# Binder chemistry on an arginine-rich face of a MarR-family regulator

## The site and the starting design

The target was a MarR family transcriptional regulator from Microbacteriaceae, a member of a family best known for DNA-binding proteins that control transcription. The binder was a three-helix miniprotein of 93 residues.

Target sequence: MPTDEVEEFAEQMAATLAAAGFPRMAARVMMALMTAESGRATAEELSRQLGASAAAISGATRYLQSMAIIRRLSIPGTRRHRYELPDHAWYDATSSQGQLYTHLIDLAERGLSAMRPDSKTAQRTAEMADYFRFMRERLPLLLEEWKATRG

Starting design sequence: SKEIEELIRMAEATLGLLIQAAKDYLNGEEEYQAVLDMAWVIIELVDKAKDPEASALADELYKLTQGEARDEAAMQAMIDKAEEIIEVMKKNA

The site posed a problem of mixed chemistry. The target's R62, R72, R79 and R80 made much of it strongly positive, while its A54 and A55 offered only a small, nonpolar surface, with S53 and S58 close by. Near the edge, the target's E44 added a negative charge beside R48. A binder therefore had to answer several arginines without giving up close packing on the alanines.

In the starting design, binder residues E30, E31 and D37 formed salt bridges with the target's R62, and D47 and D59 did the same with R79. Binder M38 and V41 covered the alanines, and W40 lay against R72 and H81.

All structures and binding outcomes described here were computed, not measured. Each variant was built from the current lead, at first the starting design, and replaced it only if predicted to bind better.

## The surface around target R79

The first variant combined V46->S on helix 2 with D59->A on helix 3. In the lead, V46 made slight contact with the target's R79, and D59 formed a salt bridge with it. Binding after V46->S/D59->A was predicted to be much weaker, and the lead was kept. The modelled complex was too uncertain for new contacts to be read. Loss of the negative charge facing R79 may have contributed, but the two mutations were not separated.

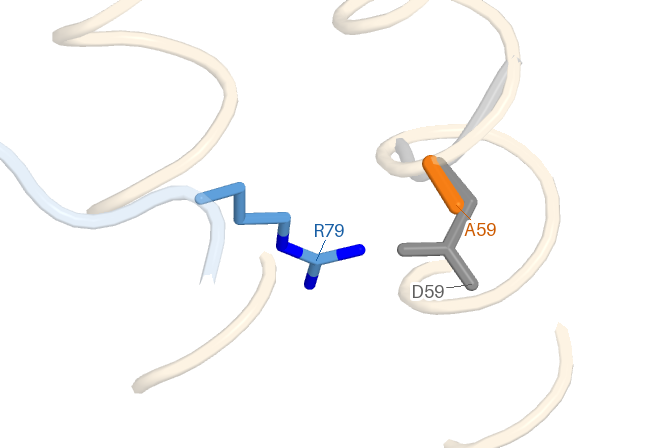
Close-up of D59->A, with the variant laid onto the earlier design's pose: old side chain gray, new one orange, and target residue R79 blue. Each close-up shows one of several predicted models, with close polar atoms joined by dashes; a bond that most other predictions lack is treated as absent in the text.

I43->K changed a helix 2 residue whose nonpolar side chain packed against the target's R79. Introduced into this binder, I43->K was predicted to be a severe setback for binding, and it was not carried forward. No reliable placement on the target emerged. A likely reason is charge: lysine put a positive group where the target was already positive.

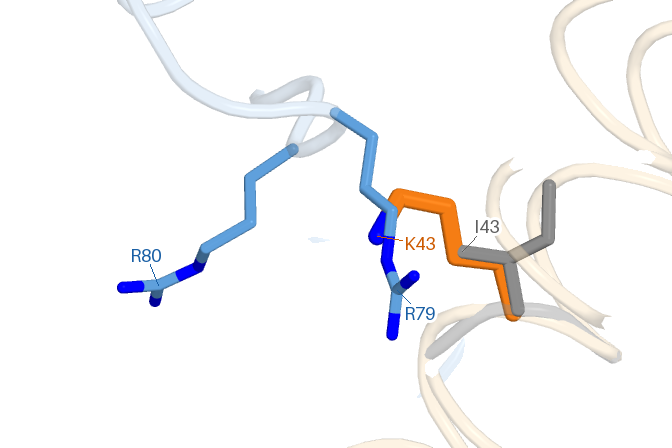
Close-up of I43->K near target residues R79 and R80, with the variant laid onto the earlier design's pose.

A58->L enlarged a small helix 3 residue that only grazed the target's R79. The variant's predicted affinity fell far below that of the current lead, which stayed unchanged. The model did not settle on a trustworthy interface. The bulkier leucine may have been hard to accommodate at this close-fitting position.

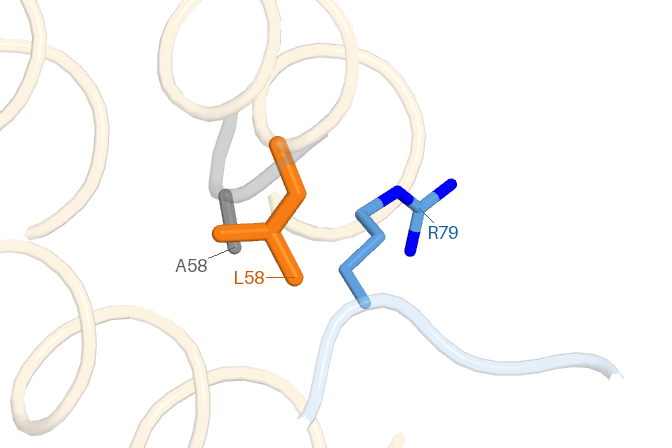
Close-up of A58->L and target residue R79.

## From target R62 across to R79

The next variant paired Q33->W on helix 2 with S55->Q on helix 3. Q33 had packed on the target's R62, while S55 had hydrogen-bonded to R79 through both its backbone and its side chain. With Q33->W/S55->Q, the resulting binder was predicted to be a far looser binder than the current lead, and neither mutation was kept. The new side chains could not be assigned contacts with any confidence. Both were larger than those they replaced, which may have disturbed the fit, but the pair does not show which mattered.

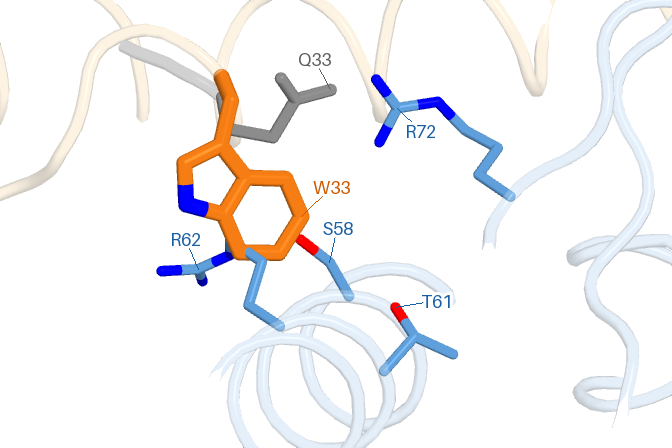
Close-up of Q33->W near target residues S58, T61, R62 and R72, with the variant laid onto the earlier design's pose.

E30->F replaced a loop residue that formed a salt bridge with the target's R62. The variant was expected to bind the target much less tightly than the current lead, so E30 remained. The predicted pose was unreliable. Phenylalanine has no charge with which to balance an arginine, and this probably counted against it.

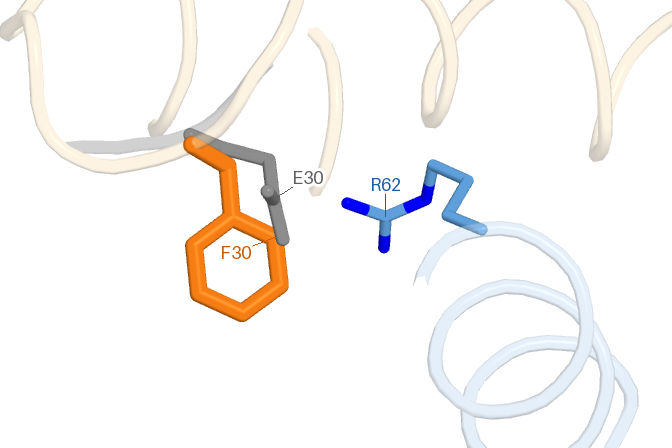
Close-up of E30->F near target residue R62, with the variant laid onto the earlier design's pose.

D47->L removed a helix 2 aspartate that formed a salt bridge with the target's R79. Binding after D47->L was predicted to be much weaker, and the mutation was dropped. No well-defined complex was recovered. The result is consistent with a need for negative charge here, which leucine cannot supply.

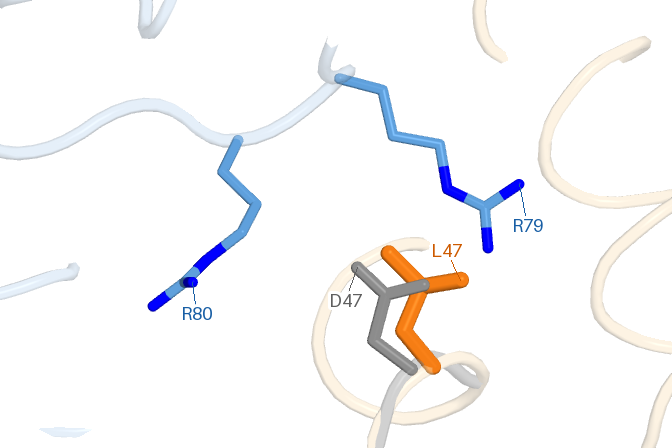
Close-up of D47->L near target residues R79 and R80, with the variant laid onto the earlier design's pose.

A further variant joined E30->V in the loop to L45->Q on helix 2. E30 again contributed its salt bridge with the target's R62, and L45 packed on the target's E44. Introduced together, E30->V/L45->Q were predicted to be a severe setback for binding, and the lead stood. The interface could not be modelled with assurance. Valine, like phenylalanine, left R62 without the charge of E30, a probable factor; the share due to L45->Q is unknown.

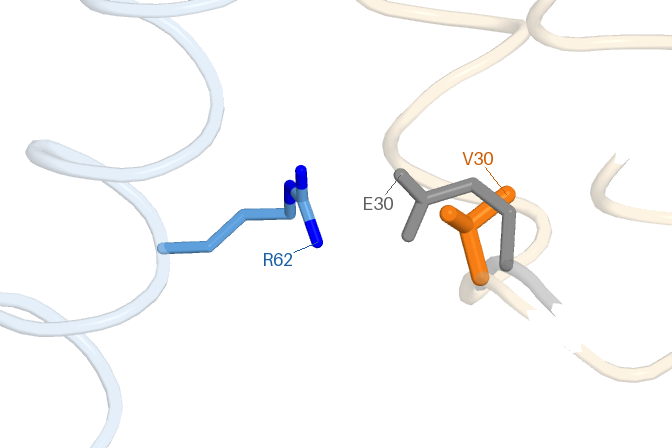
Close-up of E30->V near target residue R62, with the variant laid onto the earlier design's pose.

Q33->M was then combined with A58->L. Q33 packed on the target's R62, and A58 lightly touched R79. The variant's predicted affinity sank far below that of the current lead, and both original residues were retained. Its contacts remained unresolved. Since A58->L alone had been predicted to be similarly damaging, it could account for the result, leaving the effect of Q33->M undetermined.

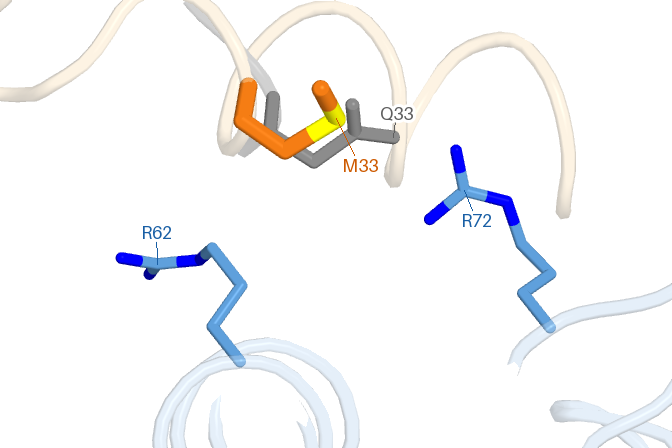
Close-up of Q33->M near target residues R62 and R72.

## The middle of helix 2

A34->E introduced an acidic side chain at a helix 2 position where alanine made light contact with the target's S58 and R62. The resulting binder was predicted to be much looser than the current lead, and A34 was kept. No dependable pose was available. Charge alone would have suggested a favorable pairing with R62, so the contacts do not explain this result; the greater size of glutamate is one possibility.

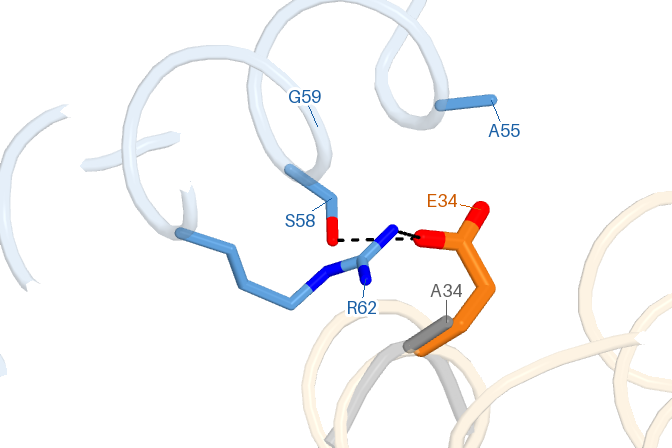
Close-up of A34->E near target residues A55, S58, G59 and R62.

W40->H altered the helix 2 tryptophan that packed on the target's R72 and H81. The variant was expected to bind the target far less tightly than the current lead, and W40 stayed in place. The modelled arrangement was too doubtful to interpret in detail. Histidine is smaller and more polar than tryptophan, so it probably covered this surface less well.

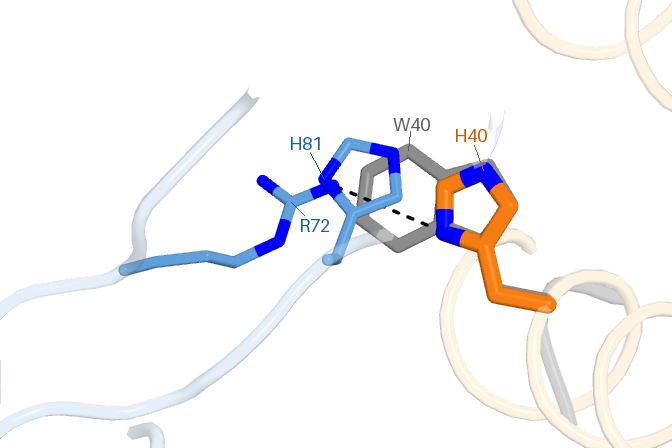
Close-up of W40->H near target residues R72 and H81.

## Helix 1 and the target's A54–A55 surface

L17->E changed a helix 1 leucine that packed on the target's A55. Binding after L17->E was predicted to be stronger, and this variant became the current lead. E17 still packed on A55 and gained hydrogen bonds to S53 and to the backbone of A54 and A55. Those polar contacts probably outweighed the loss of a nonpolar side chain. Elsewhere, binder E44 lost its hydrogen bond to the target's T42, and also its close approach to the like-charged target E44.

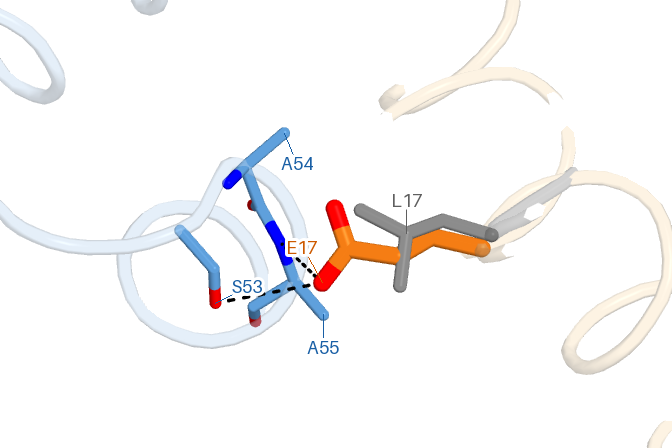
Close-up of L17->E near target residues S53, A54 and A55.

With E17 now in the lead, E30->Q was combined with M38->F. E30 formed its salt bridge with the target's R62, and M38, on helix 2, packed on A54 and A55. Introduced together, E30->Q/M38->F were predicted to be a severe setback for binding, so neither was adopted. The complex was not placed convincingly. Glutamine is polar but uncharged, and the lost charge opposite R62 may have mattered; M38->F was not tested separately.

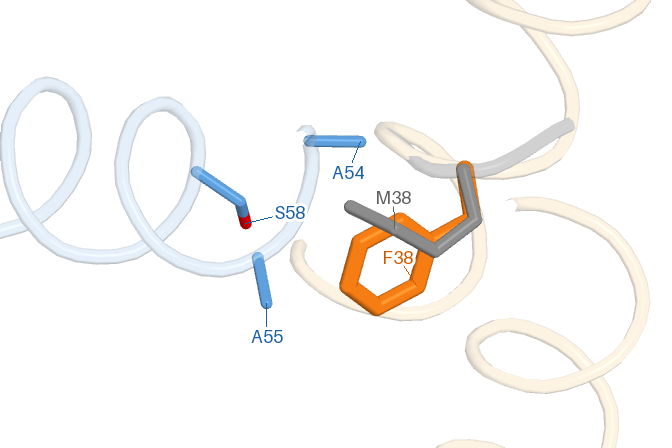
Close-up of M38->F near target residues A54, A55 and S58.

E17->F was next joined to E44->G on helix 2. E17 supplied the hydrogen bonds to the target's S53, A54 and A55, while binder E44 packed on the target's E44 and hydrogen-bonded to its backbone. The variant's predicted affinity dropped far below that of the current lead, which was retained. New contacts could not be established. Neither phenylalanine nor glycine has a side chain able to replace those hydrogen bonds, a plausible cause, though the two losses cannot be weighed separately.

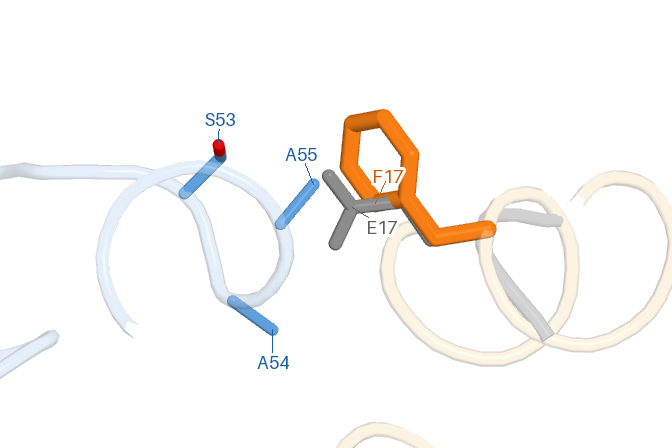
Close-up of E17->F near target residues S53, A54 and A55.

## The target's E44 edge, and R79 revisited

M10->R on helix 1 was paired with V41->F on helix 2. M10 made only slight contact with the target's E44 and R48, and V41 packed on A54. The resulting binder was predicted to be tighter than the current lead and took its place. R10 formed a salt bridge with the target's E44, despite lying near the like-charged R48, while F41 packed on A43, E44, S47 and A54. Binder E44 regained its hydrogen bond to T42 and added one to the backbone of A43, whereas E17 lost its bond to the backbone of A54 and L45 its packing on E44. The broader contact of the larger F41 probably helped, but the pair does not divide the credit.

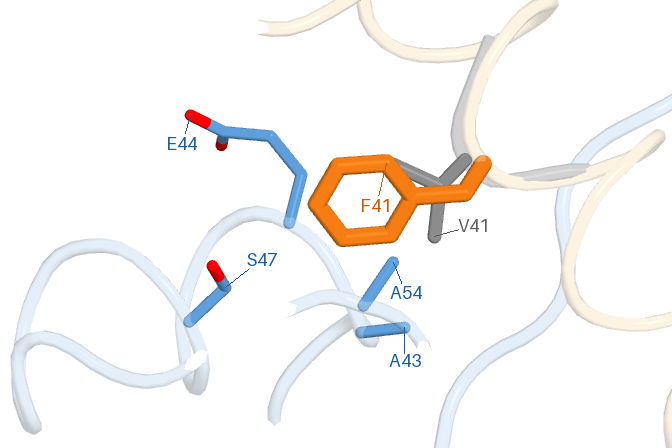
Close-up of V41->F near target residues A43, E44, S47 and A54.

D59->Y replaced the helix 3 aspartate in its salt bridge with the target's R79. The variant was expected to bind the target much less tightly than the current lead, and D59 was kept. No credible set of contacts followed. Tyrosine is larger and lacks aspartate's negative charge, so the loss of charge opposite R79 is a reasonable explanation.

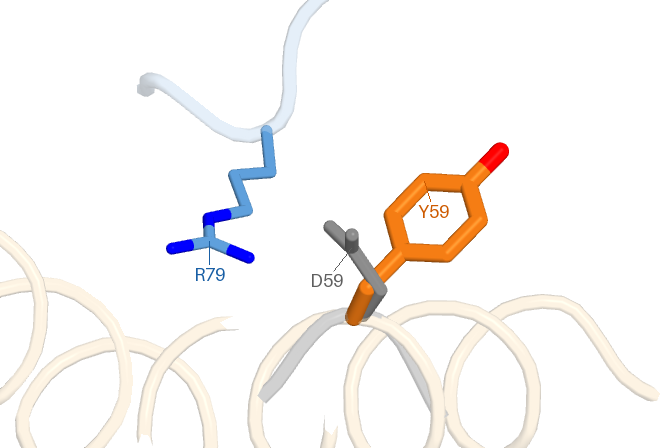
Close-up of D59->Y near target residue R79, with the variant laid onto the earlier design's pose.

R10->Q/E17->Q neutralized two helix 1 residues. R10 held the salt bridge with the target's E44, and E17 hydrogen-bonded to S53 and to the backbone of A55. Binding after R10->Q/E17->Q was predicted to be about the same, and the lead was not replaced. Q10 had no lasting contact with the target, while Q17 kept its packing on A55 and its hydrogen bond to that residue's backbone, but not the one to S53. The charges may therefore matter little here, although opposing effects could have cancelled.

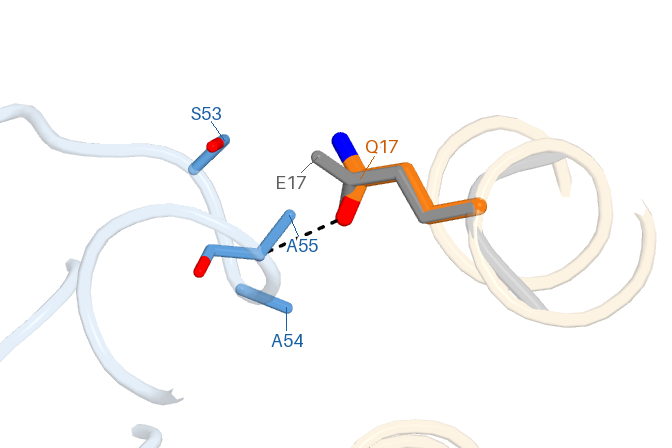
Close-up of E17->Q near target residues S53, A54 and A55.

## The final lead

The best design overall was the one carrying M10->R, L17->E and V41->F, predicted to bind far more tightly than the starting design.

Final design sequence: SKEIEELIRRAEATLGELIQAAKDYLNGEEEYQAVLDMAWFIIELVDKAKDPEASALADELYKLTQGEARDEAAMQAMIDKAEEIIEVMKKNA

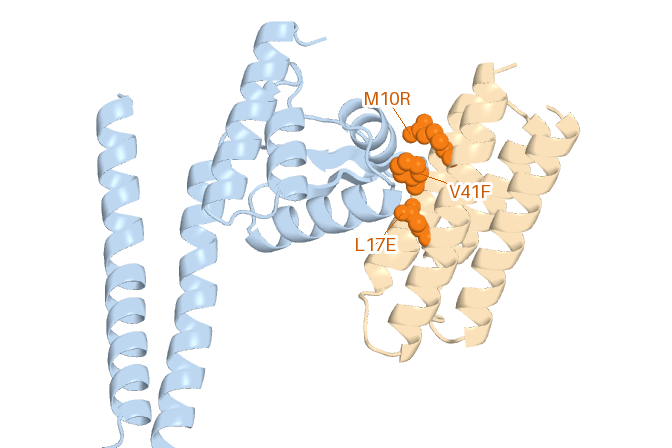
The whole final complex, with the target pale blue, the binder pale orange, and side chains that differ from the start shown as orange spheres.

## What this target wants from a binder

The predictions favor acidic side chains opposite the target's arginines: E30 facing R62, and D47 and D59 facing R79. Uncharged replacements at all three positions fared much worse, including one single mutation at each. E31 and D37 also paired with R62, but were never varied.

Between these charges, the predictions favor a nonpolar residue at 43 rather than lysine, the broad aromatic surface of tryptophan at 40 rather than histidine, and small alanines at 34 and 58.

Against the target's A54–A55 surface, position 17 appears to suit a polar side chain that can hydrogen-bond while still packing. Glutamate was predicted to improve on leucine, and glutamine held level alongside R10->Q. A large aromatic at 41 is favored more cautiously, because it arrived with M10->R; the salt bridge from R10 looks dispensable.

Positions 33, 38, 44, 45, 46 and 55 changed only in combinations, so their individual needs remain open. The main things to avoid are added positive charge near R79, loss of the acidic partners of R62 and R79, and extra bulk at the small alanine positions.